# Reshaping a minibinder against a TetR-family regulator

The surface we are looking at is mostly helical, with small and nonpolar side chains through its middle and charged ones around its rim. It belongs to a TetR-family transcriptional regulator from Bacillales, and an 86-residue minibinder covers it, mainly with two helices.

Here is the target: MSKNKQEDIFQAAMELFGKRGYDGTTVPMIADKAKVGAGTIYRYFENKESLVNALFVKCVEQFFDAIRKDFPQNSEVRQQFNHIFRRMFVFAKDNSNALQFINSHDEGYYLNEKSNQTFQDFLGFFRNVIEEGIDQGVIRPLPTNAHIAIVYGAFGMLFSHIQSGRMEETPELLNELEESLWNAIRVN

And here is the starting binder: DDDDADEDSLLLMAAGAKFYLSRRIAGAHGKKSKERLIKTLDELKDAFDEAVKDYADKNGGDSDDLQPYIDHFENFLKRARDRLEQ

Predicted structure:
Amino acid sequence: MSKNKQEDIFQAAMELFGKRGYDGTTVPMIADKAKVGAGTIYRYFENKESLVNALFVKCVEQFFDAIRKDFPQNSEVRQQFNHIFRRMFVFAKDNSNALQFINSHDEGYYLNEKSNQTFQDFLGFFRNVIEEGIDQGVIRPLPTNAHIAIVYGAFGMLFSHIQSGRMEETPELLNELEESLWNAIRVN
Amino acid sequence: DDDDADEDSLLLMAAGAKFYLSRRIAGAHGKKSKERLIKTLDELKDAFDEAVKDYADKNGGDSDDLQPYIDHFENFLKRARDRLEQ
């Protein structure tokens, strides 16, 4: 079915762009990995740039949807933070290639207006939670983007240790990691 | 229990910041992305300086036991800025 071919193209592109970067990846490489003809790729996407942008929007929207699912809108910021951590971890486990791709390409010069807006909407969600915590006096009054970089950076580092086997994934460890990340931003 | 929390928080802050910046500097090829990363870098330095000050205030004005980690992170930020300004 044509839907299977497009998904095969996305999976191949995600892996290649994530591993080799935008400039190091070609349409023929994607076609070969997806086991389709290059002409088939051009049926779905005008060029490499349109493909990477469609993929970026798709991946960011999937990540954003995963984090927003059952989001406790009316709960304390502490509970909202726990929800975000848990959903990020679930997404990372199930979609490690997508996460790798997002993190390698979110500053790409080839990203169009829609891709950049999609990413900024995603970041805006995190900013709102952090800014509410600052307003309530439970998160340290530091620049919000610094908090995001600290938390997201530490999350990425910890997840990479779990994937490499340097840390064992247990419910107890995940609880400790979540608390450590909260402690990195909370007032005290 | 809570004595170690401030030290661990500072170290995690530095490690998180390093991981975040390192991954994005490697992919930053355009002027706009480099400018955004320099702004984030400056904000991270401000956050780290504040955290070090808070730690020192709780420890009688002294952060000598953390100085190697402070120096390491500050050297990282300097290198990161140099790469972004090339």

Every structure and every change in binding that follows comes from computation, with nothing measured at the bench.

At the outset, the binder's first helix lays L12, M13, F19 and Y20 across the target stretch from A149 to M157, while its second helix brings L44 against target A146, A149 and I150. Each step makes replacements in the working design, our best so far, and is compared with it.

## Step 1: A to F at position 15, E to Q at position 43

With these replacements installed, the binder is predicted to be inferior. Binder F15 leans on target M157, as the alanine did, and Q43 keeps the glutamate's contact with target P143. The larger ring finds no new partner, but the contacts do not explain the loss. We keep neither.

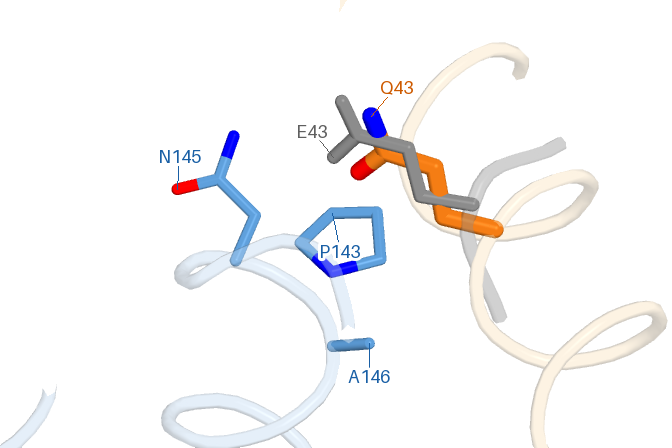
E to Q at position 43 beside target P143, N145 and A146, with the old side chain gray, the new one orange and target residues blue. Only one of the repeated predictions is pictured each time, with dashes for its possible hydrogen bonds; the text follows the consensus of the predictions, so the two can differ.

## Step 2: T to L at position 40

This variant's predicted affinity increases. In the second helix, threonine only grazes target A149, whereas leucine settles against both A149 and N145. A longer nonpolar side chain probably covers surface that threonine leaves open. L40 joins the working design.

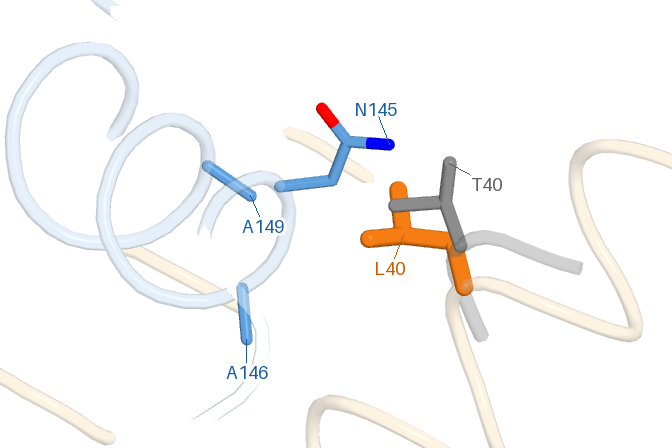
T to L at position 40, with target N145, A146 and A149.

## Step 3: R to H at position 24

The computed verdict is that this replacement is inconsequential. Arginine, in the first helix, forms a salt bridge with target D106 and rests against E107. Histidine hydrogen-bonds to D106 and still touches E107, suggesting that a polar contact can stand in for the charge pair. We stay with arginine.

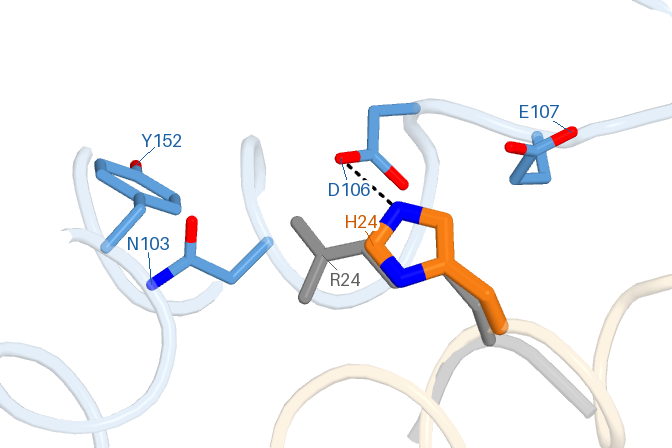
R to H at position 24, with target N103, D106, E107 and Y152.

## Step 4: G to K at position 27, R to F at position 36

This pair yields a binder expected to grip more firmly than the working design. Glycine hardly reaches target E107, but K27 forms a salt bridge with D106 and hydrogen-bonds to the backbone of N103 and D106. Lysine's long, positive side chain suits that acidic patch. Binder position 36 trades its salt bridge to E107 for a ring against target N145.

Nearby, binder R24 loses its bridge to D106 and S33 its hydrogen bond to E107, while H29 gains one to the E107 backbone. We cannot divide the credit, and both replacements go forward.

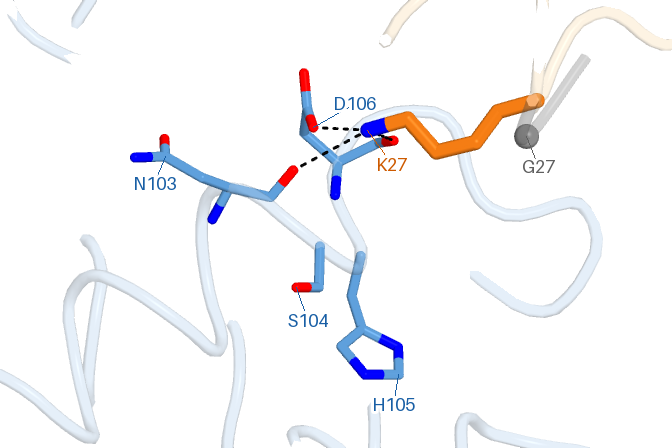
G to K at position 27, with target N103, S104, H105 and D106.

## Step 5: F to V at position 36, L to F at position 40

Under these replacements, modelled affinity moves sharply downward. Valine loses the hold that F36 has on target N145, while F40 touches N145 and A149 just as leucine does. Binder F19 also slips off target G153, although R24 gains salt bridges. Valine may be too short, the new ring too bulky, or both. We discard the pair.

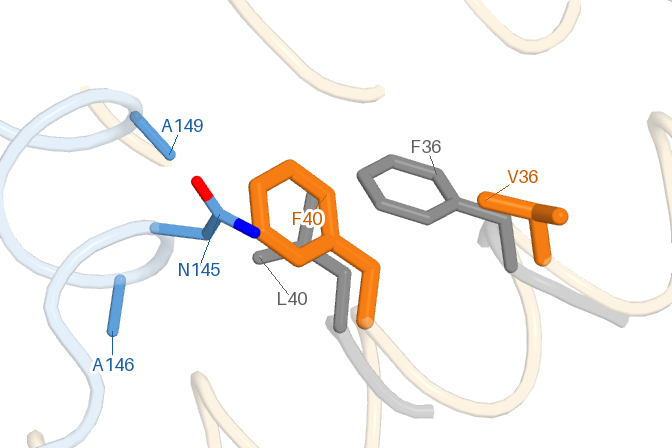
L to F at position 40 and F to V at position 36, with target N145, A146 and A149.

## Step 6: A to I at position 5, D to L at position 8, S to R at position 33, G to I at position 61

Against the working design, this variant wins on predicted affinity. Binder D8 only brushes target S180, whereas L8 nestles among E176, L177 and S180, removing a negative charge from beside a glutamate. Two previously idle positions find partners: I5 meets target N188, and R33 forms a salt bridge with E107. Position 61 stays out of the interface.

The binder's N-terminal loop also engages, with backbone hydrogen bonds from D2 and D4 to target N183 and from D3 to R186. A few contacts lapse, including binder L12 with target A154. All four replacements go forward, and they share the credit.

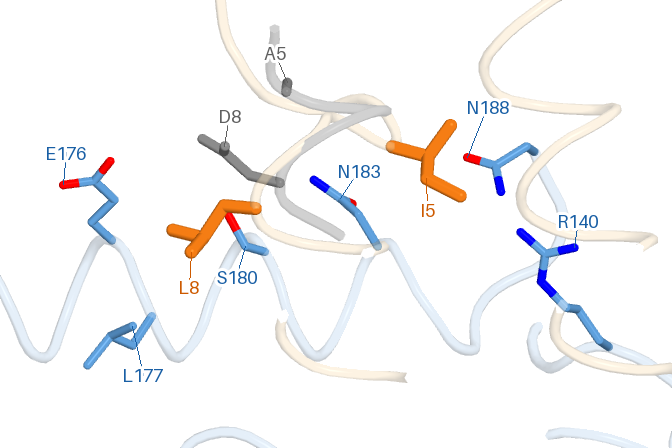
D to L at position 8 and A to I at position 5, with target R140, E176, L177, S180, N183 and N188.

## Step 7: L to I at position 8, F to L at position 19, R to Q at position 24, A to T at position 47

With these installed, we expect a roughly equivalent binder. Binder I8 retains only target S180, and L19 keeps G156 and M157 but loses S160. Q24 exchanges salt bridges to D106 and E107 for a hydrogen bond to D106, echoing the histidine. Meanwhile, T47 sits more fully against target L142 and I150 than alanine does. Gains may offset losses, and the working design stands.

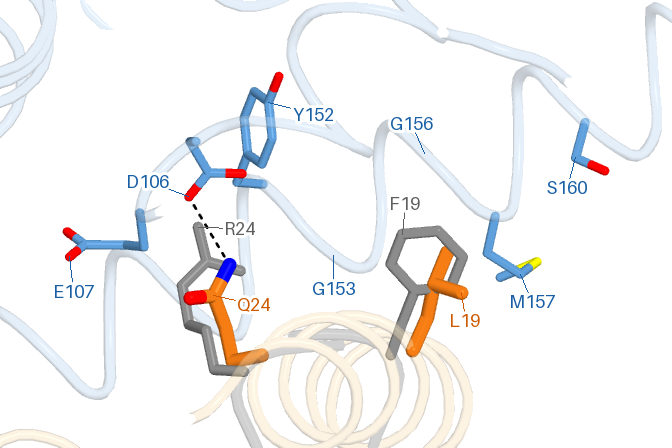
F to L at position 19 and R to Q at position 24, with target D106, E107, Y152, G153, G156, M157 and S160.

## Step 8: L to S at position 8, A to D at position 51

The variant's computed affinity decreases steeply. Serine gives up target E176 and L177 and scarcely reaches S180, and the binder's N-terminal loop loses its hydrogen bonds to N183 and its salt bridge to R186. Binder D51 turns a faint contact with target R140 into a salt bridge, which does not rescue the pair. Perhaps L8 helps seat the loop. We keep neither replacement.

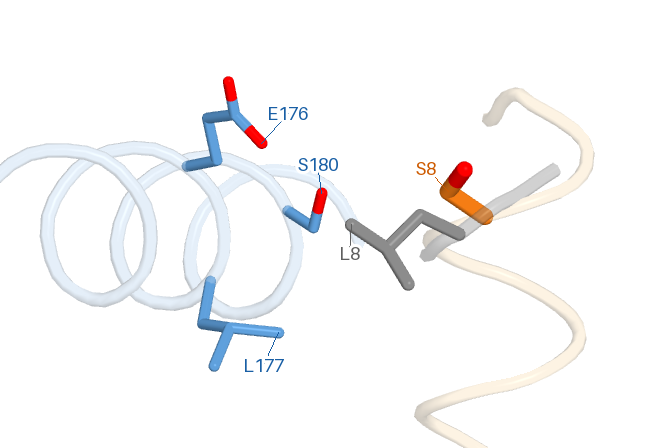
L to S at position 8, with target E176, L177 and S180.

## Step 9: D to K at position 2, L to H at position 8, S to H at position 9, D to K at position 54

The prediction rates this set as strongly detrimental. Binder H8 has none of leucine's lasting contacts. H9 lies against target S180 and N183 but lacks serine's hydrogen bond to the S180 backbone. K54 replaces a salt bridge to target R140 with a like charge, and although K2 gains a bridge to E179, binder D4 and I5 come loose. With several plausible causes, we drop the whole set.

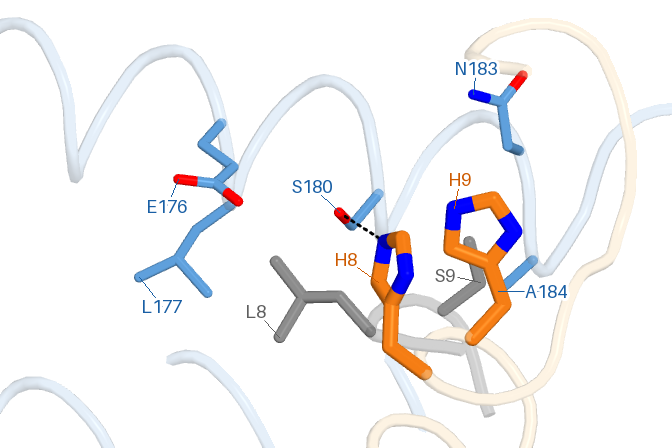
S to H at position 9 and L to H at position 8, with target E176, L177, S180, N183 and A184.

## Step 10: A to T at position 17, Y to M at position 20, K to N at position 27, A to M at position 47

These yield a binder predicted to grip far less firmly. Its placement is too uncertain to read new contacts, so we reason from the old ones. Binder Y20 spans target I148, A149, Y152 and G153, and K27 ties down the N103 to E107 patch. Methionine lacks the ring, and asparagine lacks the reach and charge. Both alanines sit near target I150, where larger residues might crowd. Nothing carries forward.

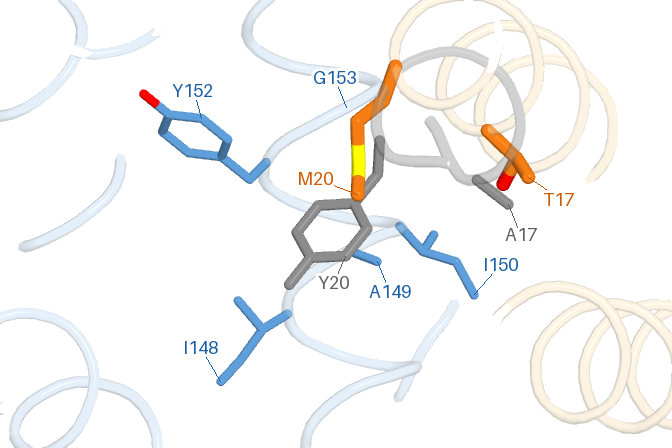
Y to M at position 20 and A to T at position 17, with target I148, A149, I150, Y152 and G153.

## Step 11: A to P at position 17, Y to E at position 20, R to E at position 33, E to Y at position 50

Here, expected affinity moves a long way downward. Of tyrosine's partners, binder E20 keeps only target A149, bringing charge onto a largely nonpolar surface. E33 faces target E107 with a like charge where arginine made a salt bridge. P17 touches target I150, but proline tends to disrupt helices. Y50 improves contact with target R140 and L142, while the binder's N-terminal loop loses its backbone hydrogen bonds. We cannot single out a cause, and the working design stays.

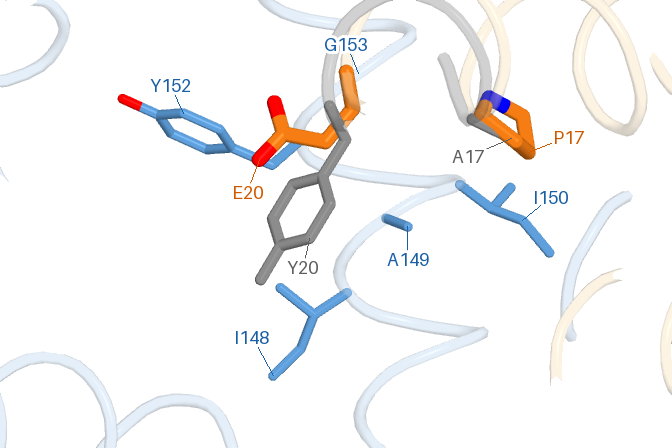
Y to E at position 20 and A to P at position 17, with target I148, A149, I150, Y152 and G153.

## Step 12: D to Y at position 4, G to L at position 16

Against the working design, this variant loses heavily on predicted affinity, and it cannot be placed reliably. Binder G16 lies close over target A149, I150, G153 and A154, so leucine may have no room. Tyrosine also cannot supply D4's salt bridge to target R186. We set both aside.

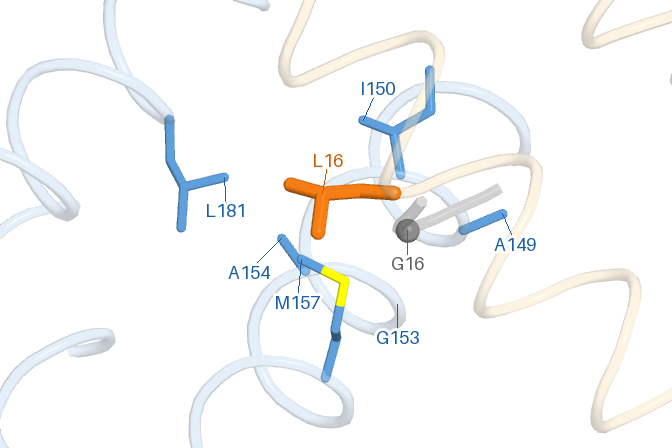
G to L at position 16, with target A149, I150, G153, A154, M157 and L181.

## Step 13: L to E at position 8, R to I at position 33

With these installed, the modelled binder is far inferior. E8 loses all of leucine's contacts, perhaps repelled by target E176, and I33 only skims E107, without a salt bridge. Binder D2 and D4 again lose their bonds to the target. Neither replacement stays.

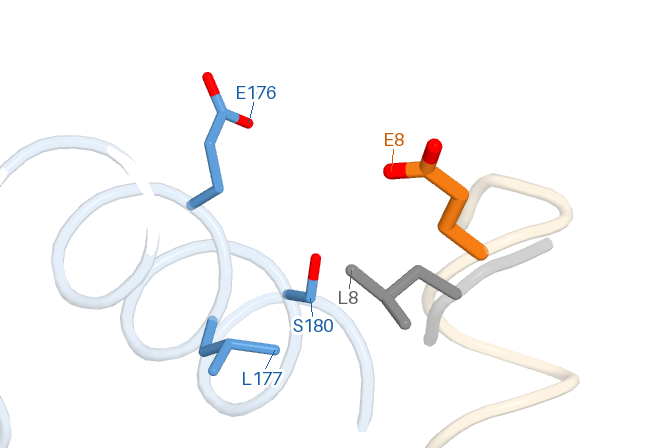
L to E at position 8, with target E176, L177 and S180.

## Step 14: D to E at position 4, E to G at position 43

Predicted affinity is roughly maintained. Binder E4 keeps the backbone hydrogen bond to target N183 but loses the bridge to R186. G43 largely withdraws from target P143, while binder E50 gains a bridge to R140. The lost contacts appear dispensable, which points toward the leucine as the likelier problem in step 12. We keep the working design.

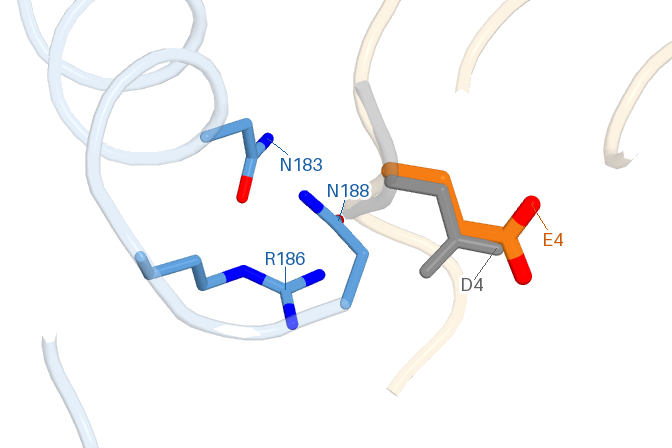
D to E at position 4, with target N183, R186 and N188.

## Step 15: D to E at position 4, L to K at position 8, F to Y at position 36, E to Q at position 43

The computed verdict is essentially neutral. Binder K8 still lies against target L177 and S180, probably using its long hydrocarbon stem much as leucine would. Y36 keeps the ring on target N145 and adds a hydrogen bond. E4 again holds N183 without the R186 bridge, and binder I5 leaves N188. Q43 still touches target P143, and its harmlessness here casts suspicion on F15 in step 1. The working design is unchanged.

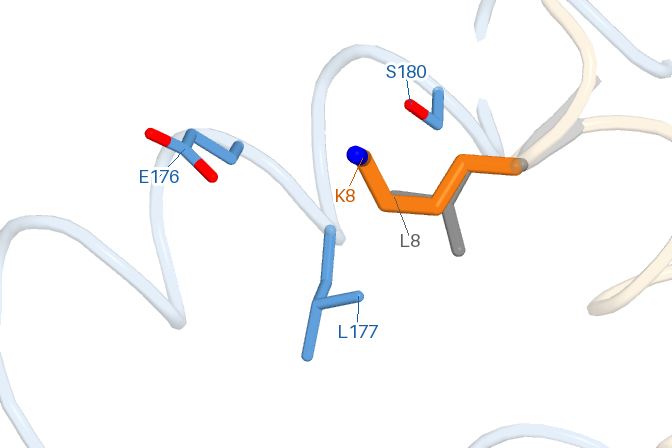
L to K at position 8, with target E176, L177 and S180.

## The resulting design

The best design is the one from step 6, which also carries the replacements of steps 2 and 4. It is predicted to bind far better than the start, with a confidently modelled interface.

Its sequence is: DDDDIDELSLLLMAAGAKFYLSRRIAKAHGKKRKEFLIKLLDELKDAFDEAVKDYADKNGIDSDDLQPYIDHFENFLKRARDRLEQ

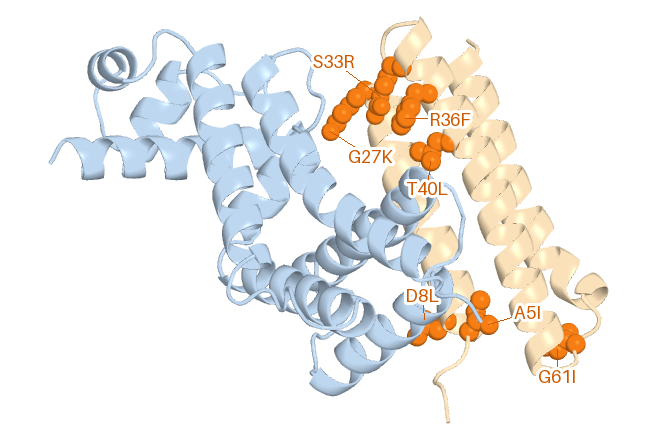
The whole final complex, with the target pale blue, the binder pale orange and side chains that differ from the start as orange spheres.

## What this target wants

Across the target's middle, the predictions favor nonpolar cover from binder L12, M13, F19, Y20 and L44, with small residues at 15, 16 and 17. Leucine at 40, against target N145 and A149, is the only gain isolated to one replacement. The other preferences are mostly inferred from grouped changes. Beside L40, position 36 appears to suit an aromatic ring, either F or Y.

At the target's acidic D106 and E107 patch, the predictions favor binder K27 and R33, while position 24 tolerates other hydrogen-bonding side chains. Near target L177 and S180, binder position 8 favors a substantial aliphatic portion: L, I and K all appear in designs of similar predicted affinity, whereas S, H and E accompany large losses and a loosened N-terminal loop. Position 43 looks forgiving.

The predictions argue against bulk at 16, proline in the first helix, giving up the ring at 20, and like charges facing target E107, R140 or E176.